# A nanobody against YfaZ, replacement by replacement

An aspartate in a loop of YfaZ, a protein from Pseudomonadota, marks this site: a tyrosine, a phenylalanine and an arginine of the starting nanobody all converge on it. The structures and binding effects described here all come from computation, not measurement.

Target sequence: MLRKILAISLMSVATLSSADTLDIGLSNTTAQFKYGVASGLAGKSEMYAELMYNDKNSIIGGVGLLVANDEMNVPGLTIGVGGKAVVAIIKETPARNKASAIALGAQVRYELPSERRLAFAGELYLAPKIITYGDADRYQQYGARAEFSISPQVQVYGGYRKTWFVLKNTSTEAVLINGPHLGVQLSF

Starting nanobody: DVQLVESGGGLVQPGGSLRLSCAASGFTFSDYRMGWFRQAPGKEREFIGAITWDGDYPFYAISEKGRFTISRDNSKNTLYLQMNSLRPEDTAVYYCAKLFRGFQYNPARPDYWGQGTLVTVSS

Modelled complex:
């Protein structure tokens, strides 16, 4: 499994020469990775693959599409809607749980007109019971971050993210990510 | 209807200088980053550099080696590329581009570009 994930990521990086991004976020308890590419599917869009790992050895991976609009007549504003498919191995309880979901969501990003290197972003993803599968009834994720461009190709950020499933069998929340994090985004 | 019209190309001798212009219309110019690309015969389109919406922060590809200067005049809706110390390897069609903002920040993602202007560097 890890070798196939690494091979897919390496092939993606090797075949793309521009319009790609690599996002690496870390906290005391989590590592978060995201690889993004520009797309023309459904208009101006961004496709991405993500992988998250925590200190309980839970893992969640996903692929998504986000249709973006940067022509809102508000300087610096980008709004997007989209969806992602996620799969997870959840170890927050004694029994190992497996879940998947198709989540729908929205994101917003705002570059400050008075200080163009500074931006704020927010995200929200939801999967209700009917599109959550396996050992879970629901999937939710939200987050916010402040971003600072060190250069046009390198951004650093600090933020907060919460990502969790509600499990069928116990009706408990399996919280995979919850807290502040720091990271970098590289563009190439 | 976005339109980008490059001008100022032509024949120049090695070591010479040339200033390219790009007239923009059909969008609010000052709201977007702008960039320059080029395509030499038989090669892929290559990113040269970009500039922020206000003109205060130009960024250049490493291969540029400090010979090019990007600027803009938002009152004239015009993007500029000043090229100095030109070499035969700089012979290419030069393209102006309006850049996409996106969520995964990428300063080299063109949204629209024009027809281009030919620069030939030859004795």
């Amino acid at each position: 499994m890890l070798r196939k994930i690494l091979a897919i990521s390496l092939m993606s990086v090797a075949t793309l020469s521009s319009a790609d991004t690599l996002d690496i976020g870390l906290s005391n308890t989590t590592a978060q990775f995201k690889y993004g590419v520009a797309s023309g599917l459904a208009g101006k869009s961004e496709m991405y693959a993500e992988l998250m790992y925590n200190d309980k050895n839970s893992i969640i991976g996903g692929v998504g599409l986000l249709v973006a609009n940067d022509e809102m007549n508000v300087p610096g504003l980008t709004i997007g809607v989209g969806g992602k498919a996620v799969v997870a191995i959840i170890k927050e309880t004694p029994a190992r749980n497996k879940a998947s979901a198709i989540a729908l969501g929205a994101q917003v990003r705002y570059e400050l007109p008075s200080e163009r290197r500074l931006a704020f972003a927010g995200e929200l993803y939801l999967a209700p019971k009917i599109i959550t599968y396996g050992d879970a009834d629901r999937y939710q994720q939200y987050g916010a971050r402040a971003e600072f461009s060190i250069s046009p190709q390198v951004q650093v950020y600090g933020g907060y993210r919460k990502t969790w499933f509600v499990l069928k069998n116990t009706s408990t929340e399996a919280v995979l990510i919850n807290g502040p994090h720091l990271g970098v985004q590289l563009s190439f | 209807d976005v339109q980008l019209v490059e001008s100022g190309g032509g024949l120049v001798q090695p070591g010479g200088s040339l200033r390219l212009s790009c007239a923009a219309s059909g969008f609010t110019f000052s709201d977007y980053r702008m960039g320059w690309f080029r395509q030499a015969p038989g090669k892929e389109r290559e990113f040269i550099g970009a500039i922020t919406w206000d003109g205060d922060y130009p960024f250049y590809a490493i291969s540029e080696k400090g010979r090019f200067t990007i600027s803009r005049d938002n009152s004239k809706n015009t993007l500029y590329l000043q090229m100095n110390s030109l070499r035969p390897e700089d012979t290419a069609v030069y393209y102006c581009a309006k850049l996409f903002r996106g969520f995964q920040y990428n300063p080299a993602r063109p949204d629209y570009w024009g027809q281009g202007t030919l620069v030939t560097v030859s004795s």

Numbering is sequential along each chain and follows no antibody scheme.

## D to L at position 56

The binder's D56, in CDR2, makes no lasting contact with the target. In the prediction, the L56 mutant looks like a wash. Leucine finds no partner either, which probably explains the tie, although binder Q104 gains a hydrogen bond to target T21. D56 stays.

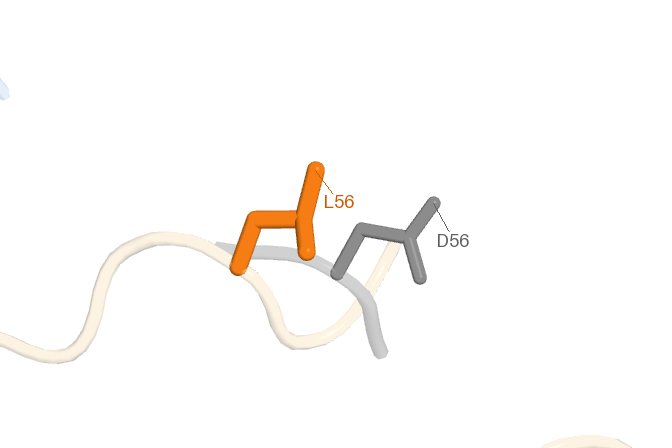
D to L at position 56, with the old side chain gray and the new one orange; target residues, blue in close-ups, are too distant to appear. In every panel, a dashed line is a polar contact in that particular model; the text follows the consensus of the predictions, so the two can differ.

## F to I at position 59, D to W at position 111

Binder F59 rests against target P152 and Q153, while binder D111, in CDR3, forms a salt bridge with target K44. With both replaced, the binder is predicted to bind far less readily, and neither is kept. No reliable complex emerges. The lost salt bridge is a plausible cause, but the two effects cannot be separated.

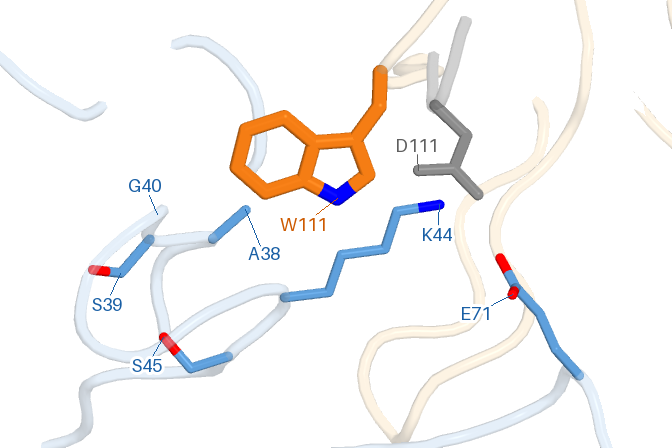
D to W at position 111, with target A38, K44, S45 and E71.

## F to K at position 100, G to T at position 102

Binder F100 lies against target K44, A68 and D70, and binder G102 grazes target E46, T78 and R109. This mutant is modelled to bind far more loosely and is dropped. Its placement is uncertain; lysine may be repelled by target K44, or threonine may crowd the loop.

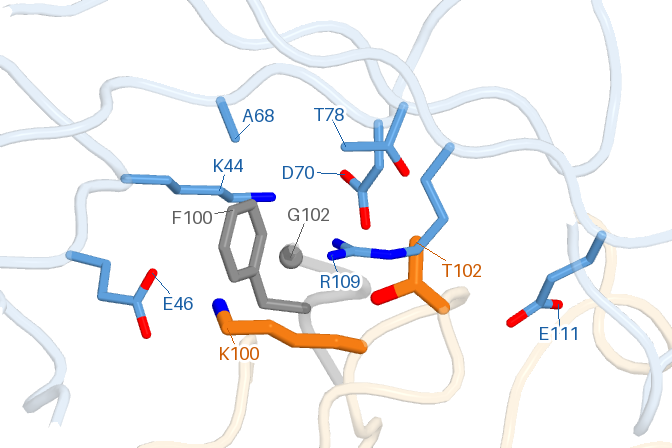
F to K at position 100 and G to T at position 102, with target K44, E46, D70 and T78.

## L to R at position 99

Binder L99 only brushes target D70. Carrying arginine here, the nanobody is expected to be much weaker than the running best, so L99 stays. No binding arrangement is dependable, and so faint an original contact does not explain the loss. Leucine may help shape CDR3.

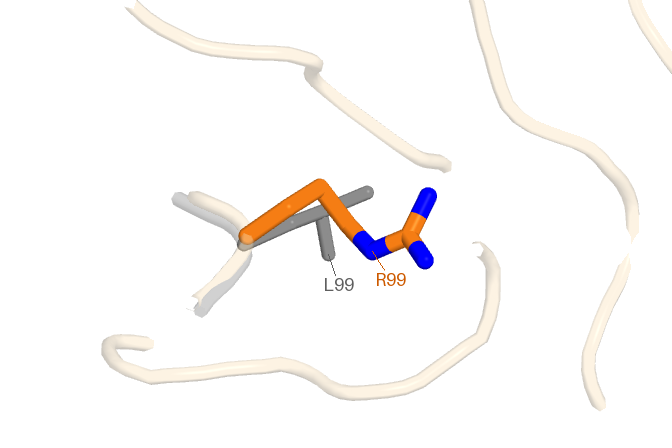
L to R at position 99, with no target residue near enough to draw.

## L to W at position 99, Y to A at position 112

Both binder residues are peripheral, L99 skimming target D70 and Y112 skimming target K44 and E71. The pair leaves the binder holding far less tightly in the model, and is discarded. The complex is again unresolved, perhaps because CDR3 loses internal support.

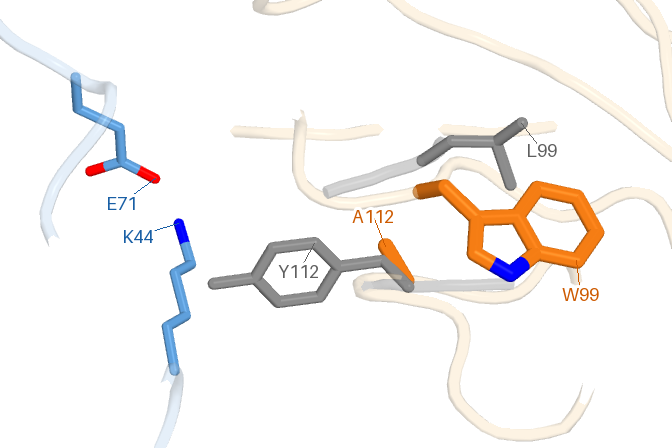
L to W at position 99 and Y to A at position 112, with target K44 and E71.

## Y to W at position 57

Binder Y57, in CDR2, leans on target P152 alone. In the W57 mutant, predicted recognition improves, making it the running best. Tryptophan keeps that contact and adds target R117, S149, I150 and S151, so its larger ring probably covers this patch better. Binder Y105 also gains hydrogen bonds to the backbone of target S151 and P152, while losing one to S187.

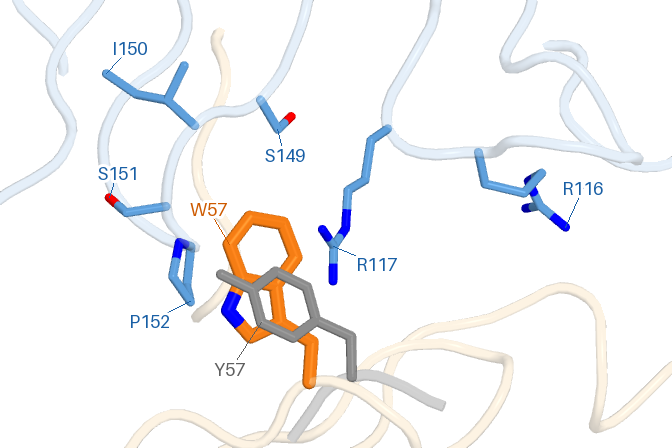
Y to W at position 57, with target R116, R117 and S149 through P152.

## G to L at position 102, R to F at position 109

Binder G102 has only glancing contacts; binder R109 touches target A38 and hydrogen-bonds to the backbone of S39 and S45. As computed, this mutant looks like a large step backward and is set aside. Leucine meets target A38, S45 and E46, and phenylalanine meets A38 and S39. The new packing may not repay the arginine's lost hydrogen bonds, or the loop may need glycine's flexibility.

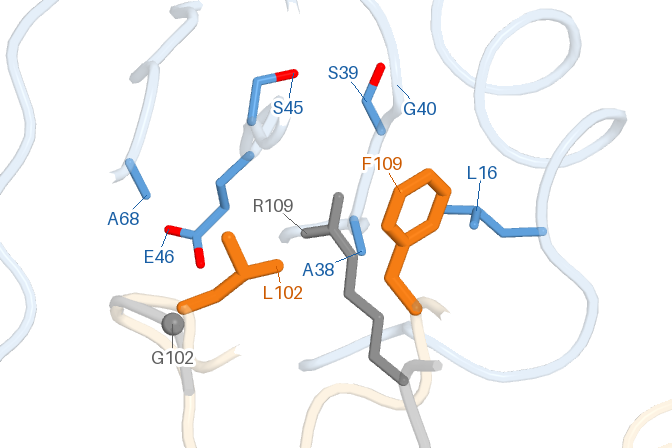
G to L at position 102 and R to F at position 109, with target A38, S39, S45 and E46.

## F to L at position 103, Y to P at position 105

Binder F103 spreads across target strands at E46, L66, A68, T78 through G80 and Q107 through R109. Binder Y105 contacts target P152, Q153, Q155 and Q185, with hydrogen bonds to S149, S151, P152 and Q185. With the two replacements, the binder is predicted to bind more readily, and both are carried forward.

Leucine covers a smaller patch, target L66, A68, T78, Q107 and V108, and retains the backbone hydrogen bond to E46. Proline settles against target R109, and the binder's own R109 gains a salt bridge to target E46. Leucine may fit more comfortably and proline may stiffen the loop, but this mutant cannot divide the credit.

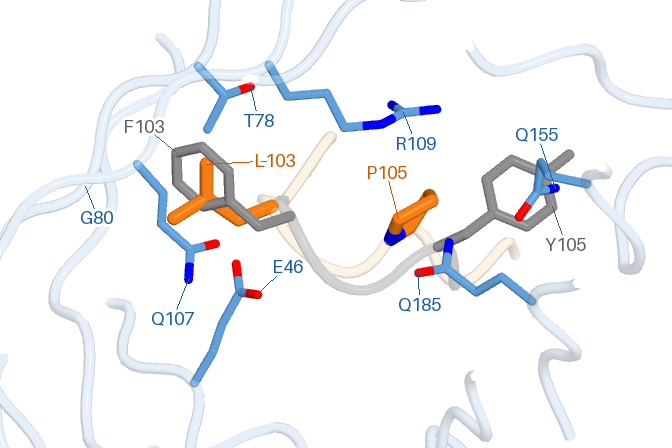
F to L at position 103 and Y to P at position 105, with target E46, T78, Q107, R109 and Q185.

## D to S at position 111

Binder D111 pairs with target K44 but also sits near the like charges of target D70 and E71. The serine mutant is computed to bind far more loosely, so D111 remains. Serine hardly reaches K44, suggesting that the salt bridge is worth more than any relief from repulsion.

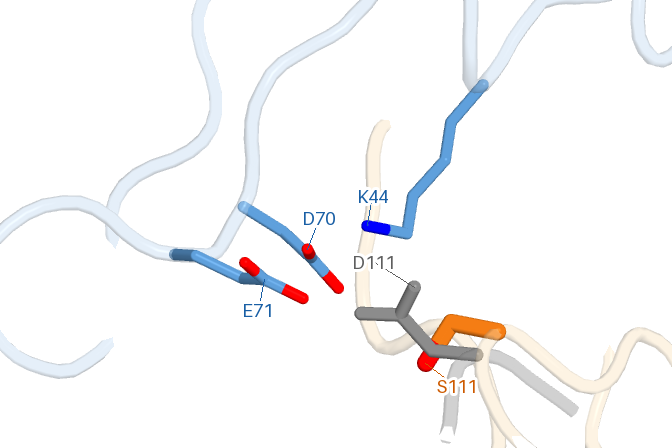
D to S at position 111, with target K44, D70 and E71.

## T to S at position 52

Binder T52 makes only slight contact with target R116. Carrying serine, the nanobody is expected to be stronger than the running best, and takes its place. Serine's own contact is just as slight, but neighbouring binder W53 now lies against target P113 and hydrogen-bonds to its backbone. Removing a methyl group probably gives that tryptophan room to settle.

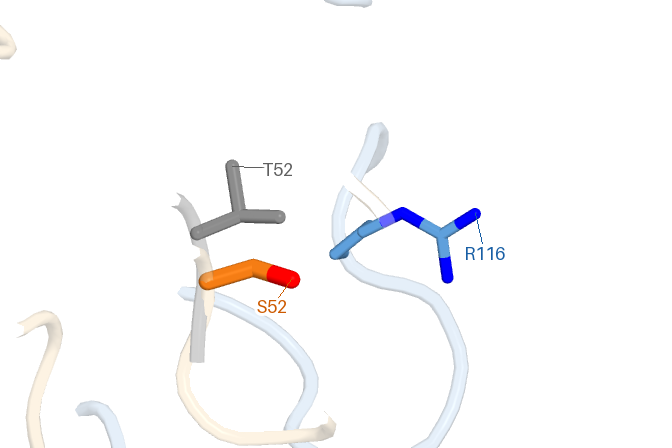
T to S at position 52, with target R116.

## F to Y at position 59, D to S at position 111

Binder F59 covers target P152 and Q153, and binder D111 bridges to target K44. Together the replacements leave predicted binding far weaker, and neither is adopted. Tyrosine keeps the same partners, serine has no stable contact, and binder W53 loses target P113. Since S111 alone was already costly, the missing salt bridge is the likelier cause.

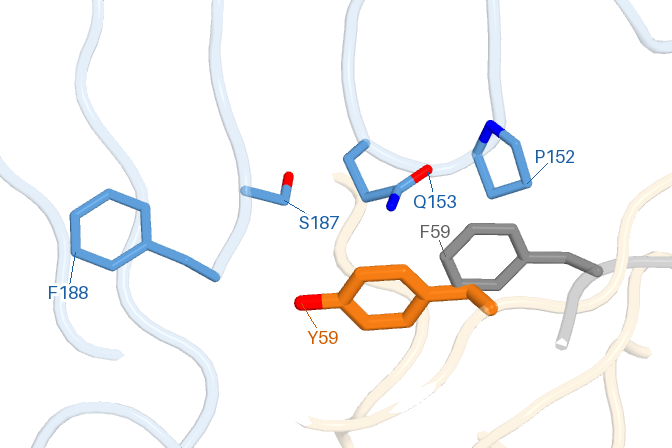
F to Y at position 59, with target P152, Q153, S187 and F188.

## F to M at position 100, P to E at position 105

Binder F100 touches target K44, A68 and D70, and binder P105 touches target R109 and Q185. In this mutant, modelled recognition is poorer than in the running best, which stands. Methionine loses target D70, while glutamate forms a salt bridge with target R109 but approaches the acidic target E111. Reduced packing, repulsion or a looser loop could each outweigh the new bridge.

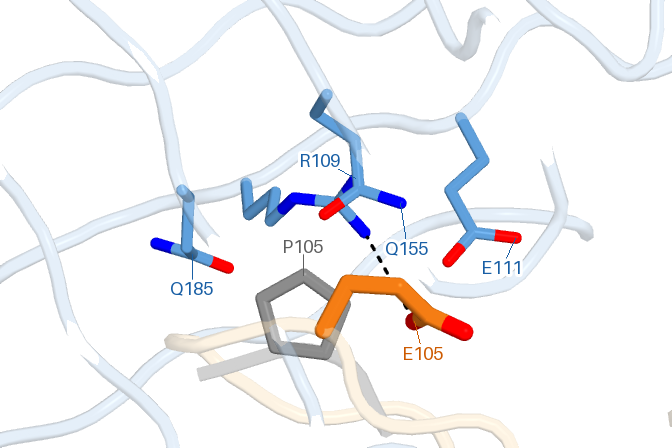
P to E at position 105, with target R109, E111, Q155 and Q185.

## L to F at position 103

Binder L103 sits among target L66, A68, T78, Q107 and V108. Restoring phenylalanine looks like a large step backward in the prediction, so leucine stays. The ring regains its broad footprint, yet binder W53 and W57 lose contacts with target E111, P113 and R116. Bulk here may shift CDR2 out of place, which argues for leucine in its own right, at least alongside S52 and P105.

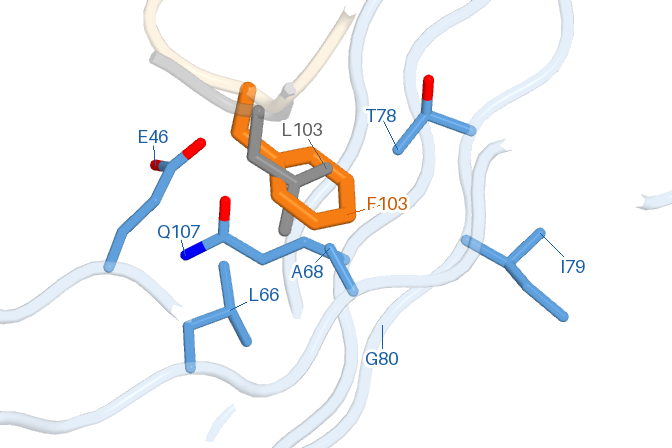
L to F at position 103, with target E46, L66, A68, T78 and Q107.

## K to P at position 98, R to N at position 101

Binder K98 forms a salt bridge with target E71. Binder R101 hydrogen-bonds to the backbone of target D70 and L77 and lies against G76 and E111. So altered, the binder is expected to bind far less readily, and the pair is rejected. The model gives no trustworthy complex; lost polar contacts or a proline-distorted backbone could be responsible.

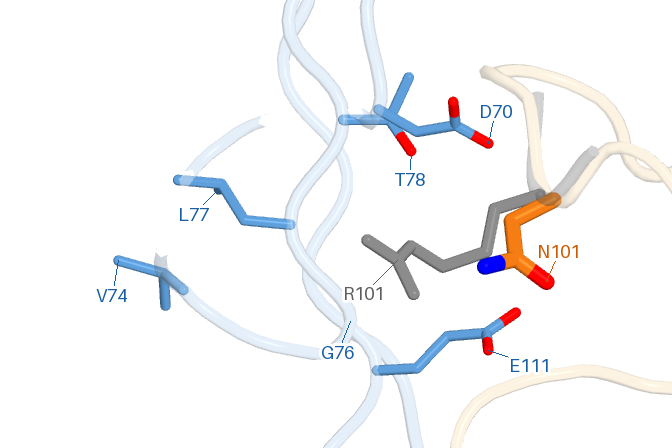
R to N at position 101, with target D70, G76, L77 and E111.

## R to Q at position 101

Binder R101 spans target D70, G76, L77 and E111. With glutamine, the binder is modelled to bind more loosely, so arginine is retained. Of those partners only D70 remains, and binder W53 loses target E111 and P113. Glutamine probably lacks the reach and charge to engage this loop's backbone and its acidic surroundings.

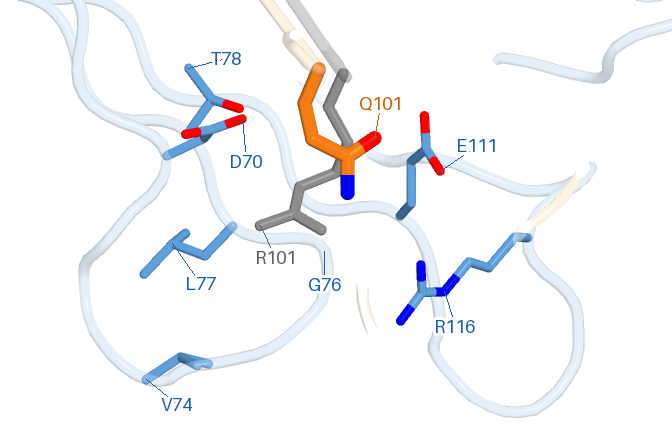
R to Q at position 101, with target D70, G76, L77, E111 and R116.

## The resulting design

The best design has T to S at position 52, Y to W at position 57, F to L at position 103 and Y to P at position 105. It is predicted to bind far better than the start, with a confidently modelled interface.

Final sequence: DVQLVESGGGLVQPGGSLRLSCAASGFTFSDYRMGWFRQAPGKEREFIGAISWDGDWPFYAISEKGRFTISRDNSKNTLYLQMNSLRPEDTAVYYCAKLFRGLQPNPARPDYWGQGTLVTVSS

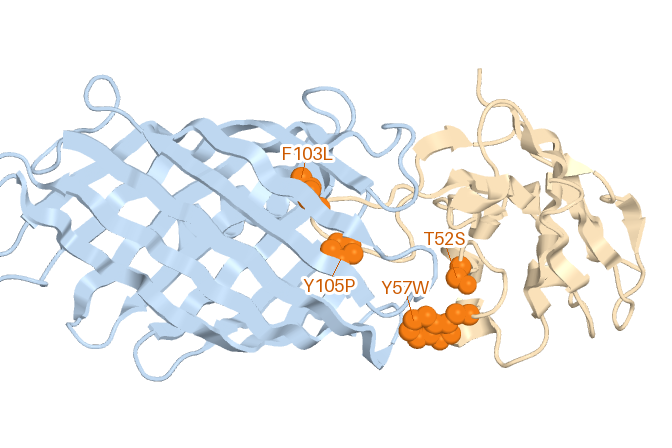
The whole final complex, with the target pale blue, the binder pale orange and side chains that differ from the start as orange spheres.

## What YfaZ wants from a binder

Around target K44, D70 and E71, the predictions favor complementary charges in CDR3: aspartate at binder position 111 for the lysine, and arginine at 101 for the loop backbone. Binder K98, F100, G102 and R109 are sensible to keep, although each was replaced only in a pair.

On the target's strands, they favor a compact hydrophobic leucine at binder position 103, accompanied by proline at 105, whose separate contribution is unknown. In CDR2, they favor a broad tryptophan at 57 against target S149 through P152, and a small serine at 52 beside binder W53.

The predictions argue against removing the charge at binder position 101 or 111, putting phenylalanine at 103 for its extra contacts, or assuming that L99 is free to change because it makes so little contact with YfaZ.